User: This site on a bacterial DUF2922 domain-containing protein mixes exposed hydrophobic side chains with charged loops. How can a minibinder cover the greasy surface while accommodating the polar groups beside it?

Target: MAVRKVLRMTFADAGGNRFIITIPDPRDDLTQDEILSAMDTIIQKNIFQGRGGDLISKLDARIVETSSTDYYNP

Starting binder: DNAEVLRIFLTVLMILLKLMKRKGRRRVAREIARQAASKHPEVAELLEELDEEDDDDDDMSAEEFARLMLAAYDNAVRRSQ

Expert: The binder's first helix lies against target Ile23, Ala38, Ile42 and Ile47, and the following loop meets target Asp25 and Asp28. All structures and outcomes here are computed, not measured. Each binder variant is compared with the parent, the best design so far.

User: If p.Ile8Arg is made, does binding suffer?

Expert: No, predicted binding holds steady. In the first helix, Ile8 rests against target Lys45 and Ile47. Arginine gives up Ile47 but hydrogen-bonds to the backbone of target Lys45 and Asn46, perhaps an even trade. The parent stays.

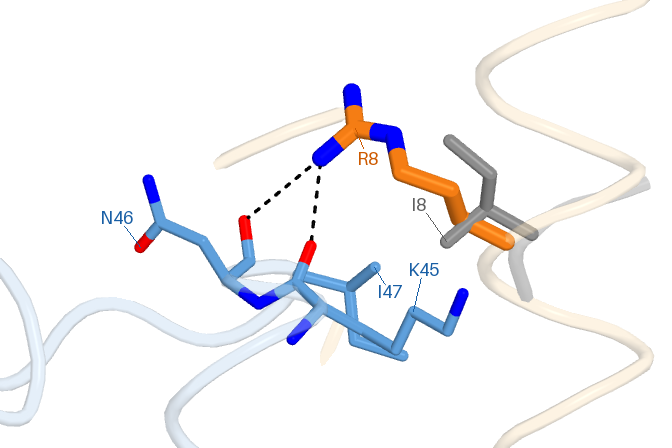
Binder p.Ile8Arg, with the old side chain gray, the new one orange, and target Lys45, Asn46 and Ile47 blue. Each close-up shows one of several predicted models, with close polar atoms joined by dashes; a bond that most other predictions lack is treated as absent in the text.

User: Would p.Leu50Met be a step backward?

Expert: No, in the prediction it is more like standing still. Neither side chain at this loop position keeps contact with the target, and leucine stays.

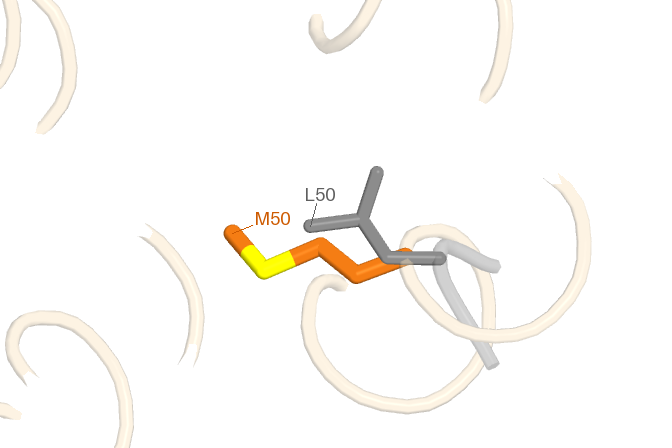
Binder p.Leu50Met, with no target residue close enough to draw.

User: Does p.Val12Met + p.Ala36Thr bind more tightly than the parent?

Expert: No, it is predicted to bind about as tightly. In the first helix, Met12 keeps valine's contacts with target Lys45 and Ile47 and adds Thr41, Ile42 and Phe48. In the second, Thr36 loses alanine's contact with target Phe48. The pose shifts, and gains may offset losses. Neither mutation is kept.

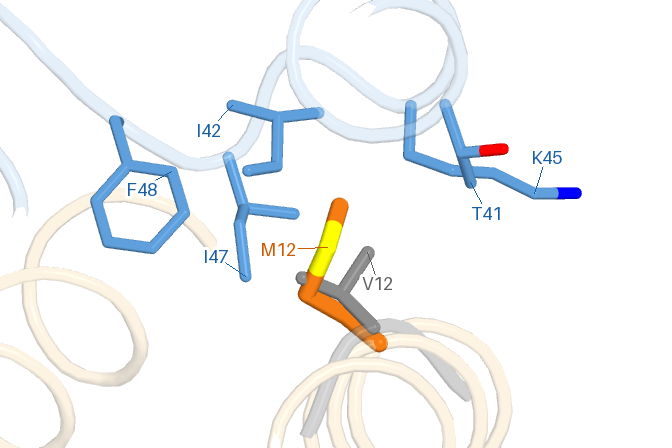
Binder p.Val12Met beside target Thr41, Ile42, Lys45, Ile47 and Phe48.

User: What does p.Gly24Met + p.Ala72Gly do to affinity?

Expert: It raises predicted affinity, and this variant becomes the parent. Neither original residue has a lasting target contact. Met24, in the second helix, now lies against target Pro24 and Asp25, while Gly72, in the fourth, grazes target Ile47 and Phe48. The pose shifts, bringing binder Leu19 and Met20 onto target Ile23 and Pro24, while binder Val28 and Ile32 lose contacts. Methionine may add buried surface and glycine may allow a closer approach, but their contributions cannot be separated.

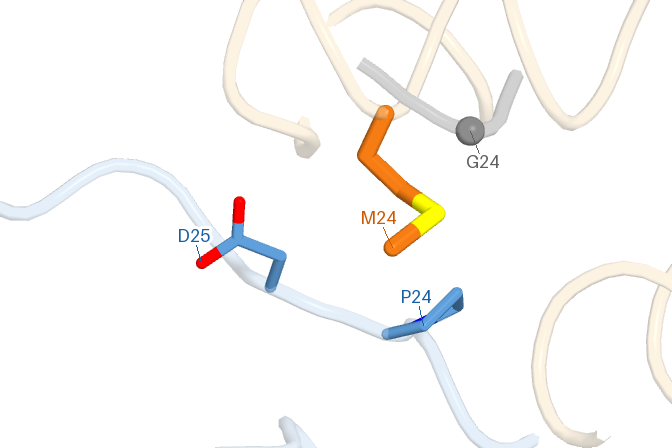
Binder p.Gly24Met beside target Pro24 and Asp25.

User: Does p.Phe65Tyr + p.Asn75Lys gain or lose affinity?

Expert: It loses a great deal of predicted affinity and is dropped. In the parent's fourth helix, Phe65 covers target Ile23 and Pro24, and Asn75 hydrogen-bonds to the backbone of target Ile47. Both replacements disengage, and binder Leu68, Ala76 and Arg79 also lose contacts. Tyrosine's hydroxyl may suit that nonpolar patch poorly, though either mutation could be responsible.

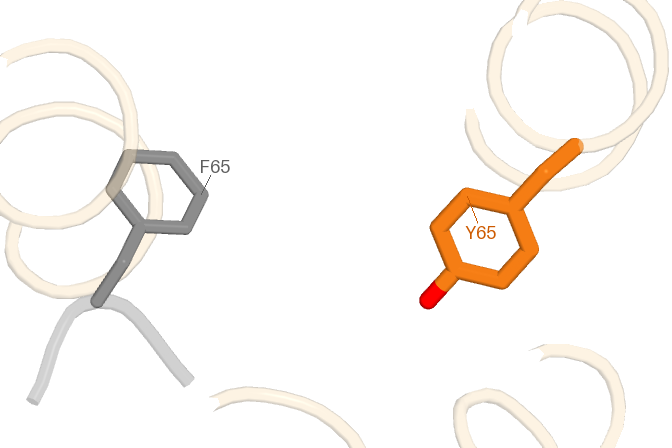
Binder p.Phe65Tyr, with the old binder laid onto the new pose and no target residue close enough to draw.

User: With p.Phe9Met + p.Val12Glu, does the binder become less sticky?

Expert: Yes, it is predicted to be far less sticky, so the parent stays. In the first helix, Met9 meets target Ile47, which Phe9 only brushes. Glu12 gains a hydrogen bond to that residue's backbone but loses valine's contact with target Phe48. Stripping water from a carboxylate in this greasy spot is plausibly costly, although the position 9 mutation may contribute.

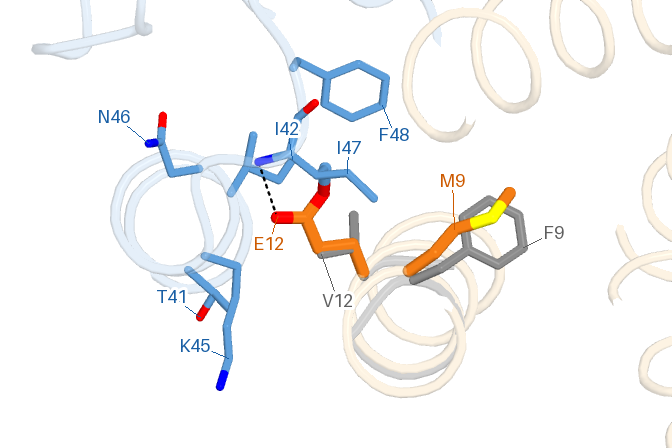
Binder p.Phe9Met + p.Val12Glu near target Lys45, Ile47 and Phe48.

User: If p.Met20Phe is made, does binding suffer?

Expert: Yes, predicted binding suffers, and methionine stays. Both side chains reach target Ile23 and Pro24 from the loop after the first helix. With phenylalanine, however, binder Leu16 trades target Ile23 for Phe48, and binder Phe65 loses target Pro24. The rigid ring may crowd neighbours that flexible methionine accommodates.

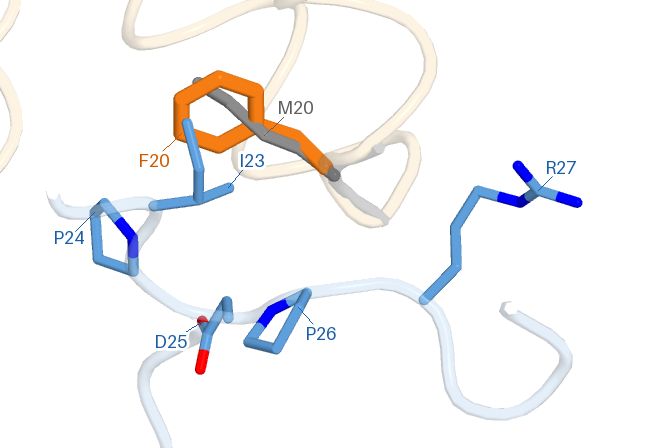
Binder p.Met20Phe beside target Ile23, Pro24 and Asp25.

User: Would p.Asn75Gln set the binder back?

Expert: No, modelled binding is about level, and asparagine stays. The longer amide loses the hydrogen bond to target Ile47 and only skims Gln49. Binder Arg79 also exchanges its polar links to target Asn46 and Asp54 for contact with Gln49, suggesting that these links are dispensable here.

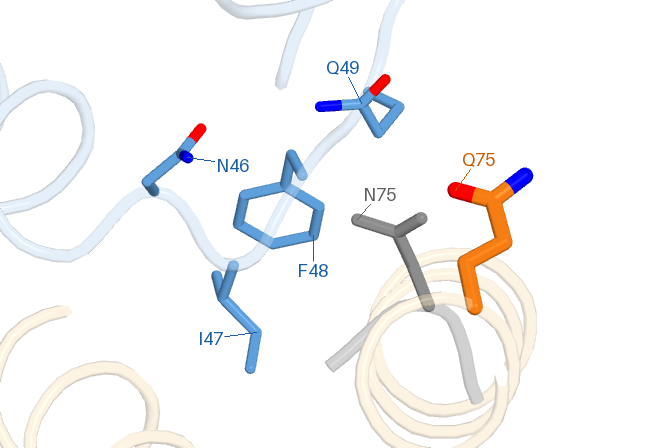
Binder p.Asn75Gln beside target Asn46, Ile47, Phe48 and Gln49.

User: Does p.Asp56Glu + p.Arg79Lys bind more tightly than the parent?

Expert: No, about as tightly in the prediction, so neither is kept. Binder loop position 56 makes no stable target contact either way. In the fourth helix, Lys79 preserves arginine's positive charge, its hydrogen bonds to target Asn46 and its salt bridge to Asp54.

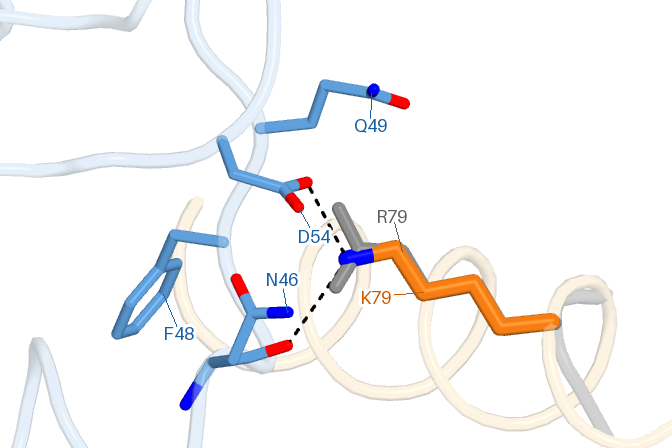
Binder p.Arg79Lys beside target Asn46, Gln49 and Asp54.

User: What does p.Lys18Arg do to affinity?

Expert: Nothing meaningful is predicted, and lysine stays. This first-helix position hydrogen-bonds to target Arg27 through its own backbone, which either residue can supply.

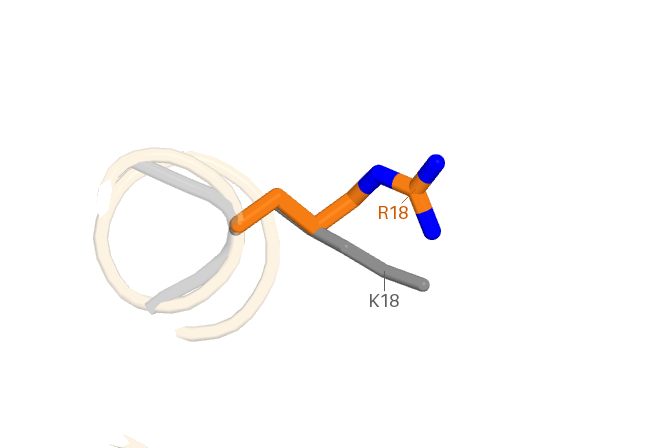
Binder p.Lys18Arg, with no target residue close enough to draw.

User: Does p.Phe9Leu gain or lose affinity?

Expert: It loses predicted affinity and is dropped. Leucine touches target Ile47 more than phenylalanine does, yet binder Ile8 loses target Lys45 and binder Ala76 loses target Ile47. The ring may help position the binder's helices, which would also fit the earlier loss in the variant carrying Met9.

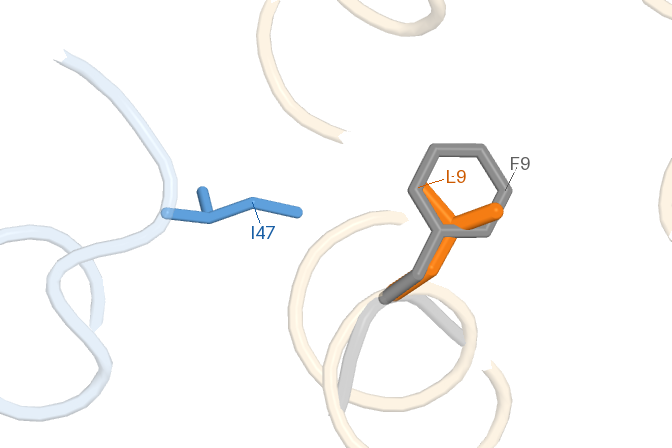
Binder p.Phe9Leu beside target Ile47.

User: With p.Lys21Ser + p.Glu49Asp, is the binder less sticky?

Expert: No, it is modelled as about equally sticky, and the parent stays. In the binder's loop, Ser21 loses lysine's salt bridges to target Asp25 and Asp28, but keeps the backbone pairing with Asp25 and adds a side-chain hydrogen bond to it. Binder position 49, in another loop, has no lasting target contact in either form.

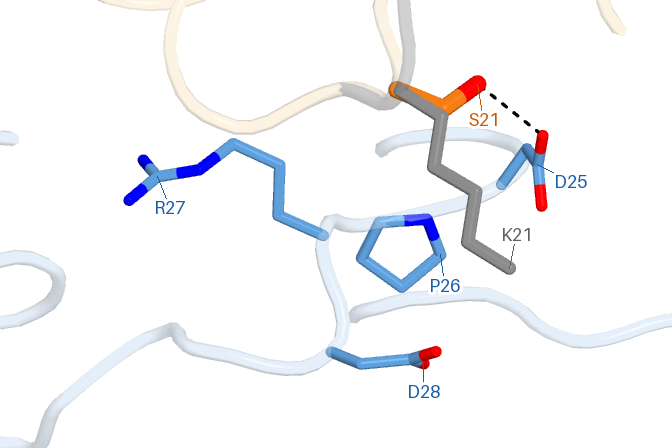
Binder p.Lys21Ser beside target Asp25, Pro26, Arg27 and Asp28.

User: If p.Leu19Lys is made, does binding suffer?

Expert: No, it is expected to hold steady, and leucine stays. At the first helix's end, lysine gives up target Met9, Ile23 and Ala38, keeps Leu30 and reaches Glu34. Its backbone still pairs with target Arg27, which may help explain the tolerance.

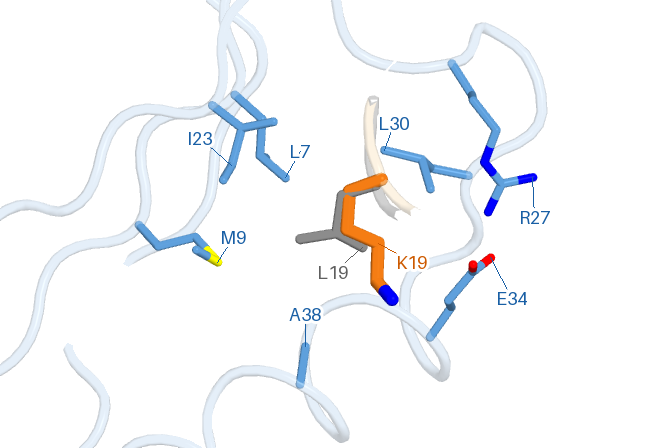
Binder p.Leu19Lys near target Met9, Ile23, Arg27, Leu30, Glu34 and Ala38.

User: Would p.Met60Pro be a step backward?

Expert: No, it is a predicted step forward and becomes the parent. Neither residue, at the start of the fourth helix, holds a target contact. Binder Lys21 gains target Pro26, but neutral variants show that too, so the contacts do not explain the improvement. Proline might steady the start of the helix by restricting the backbone.

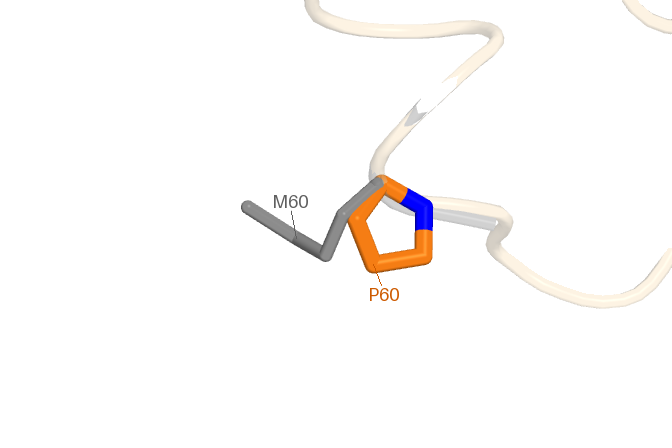
Binder p.Met60Pro, with no target residue close enough to draw.

User: Does p.Ile8Arg + p.Arg79Lys bind more tightly than this parent?

Expert: No, computed binding is about as tight, and neither is kept. Binder Arg8 replaces isoleucine's packing against target Lys45 with hydrogen bonds to the backbone there and at Asn46. Binder Lys79 retains the salt bridge to target Asp54 but loses the hydrogen bond to Asn46.

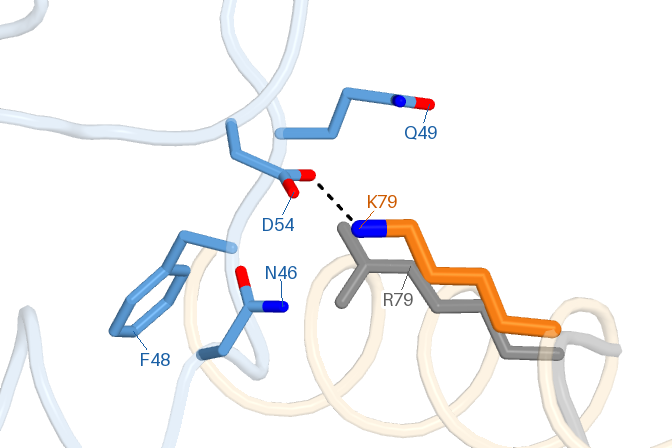
Binder p.Arg79Lys near target Asn46, Phe48 and Asp54.

User: What does p.Arg79Lys alone do to affinity?

Expert: Predicted affinity holds steady, so arginine stays. Lysine keeps the links to target Asp54 and the Asn46 backbone, and also bonds to the Asn46 side chain. Either cation seems to serve.

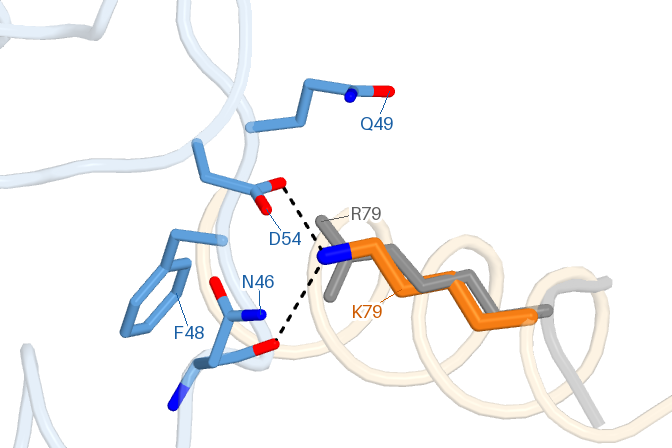
Binder p.Arg79Lys with target Asn46, Phe48, Gln49 and Asp54.

User: Does p.Lys21Trp + p.Arg25Ser gain or lose affinity?

Expert: Neither; predicted affinity is conserved, and the parent stays. Binder Trp21 loses the salt bridges but keeps the backbone pairing with target Asp25, lies along Asp25, Arg27 and Asp28, and hydrogen-bonds to the Pro26 backbone. In the second helix, Ser25 loses arginine's faint touch on target Arg27. As with Ser21, the binder's backbone seems to matter more than its charge.

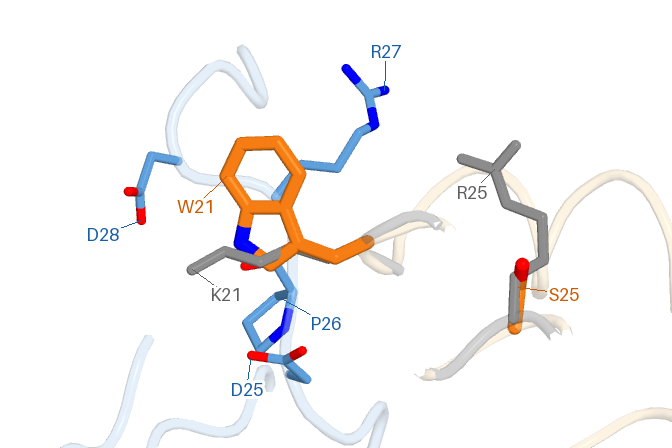
Binder p.Lys21Trp + p.Arg25Ser beside target Asp25, Pro26, Arg27 and Asp28.

User: Which design comes out best, and what does this target want?

Expert: The best carries p.Gly24Met + p.Met60Pro + p.Ala72Gly. It is predicted to bind better than the starting binder, with a confidently modelled interface.

Its sequence: DNAEVLRIFLTVLMILLKLMKRKMRRRVAREIARQAASKHPEVAELLEELDEEDDDDDDPSAEEFARLMLAGYDNAVRRSQ

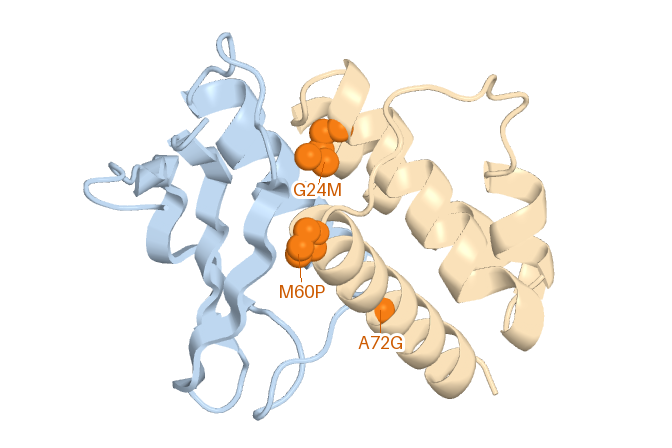
The whole final complex, with the target pale blue, the binder pale orange and side chains that differ from the start as orange spheres.

The predictions favor nonpolar cover for two target patches. Binder Val12, Leu68, Met69 and Ala76 meet the patch at target Ile47 and Phe48, while binder Leu16, Met20, Met24 and Phe65 meet the one at target Ile23 and Pro24. Met24 and Gly72 are favored as a pair, and Phe9 and Pro60 are favored despite little or no direct contact.

At the polar edge, binder positions 18, 19 and 21 hold target Arg27 and Asp25 through backbone hydrogen bonds and tolerate the side chains tried. Either arginine or lysine at binder position 79 pairs with target Asp54.

The predictions disfavor phenylalanine at binder position 20, leucine at 9 and, most strongly, the pairs p.Phe9Met + p.Val12Glu and p.Phe65Tyr + p.Asn75Lys. Both pairs put a polar group at a position that covers a hydrophobic patch, which suggests keeping those positions nonpolar.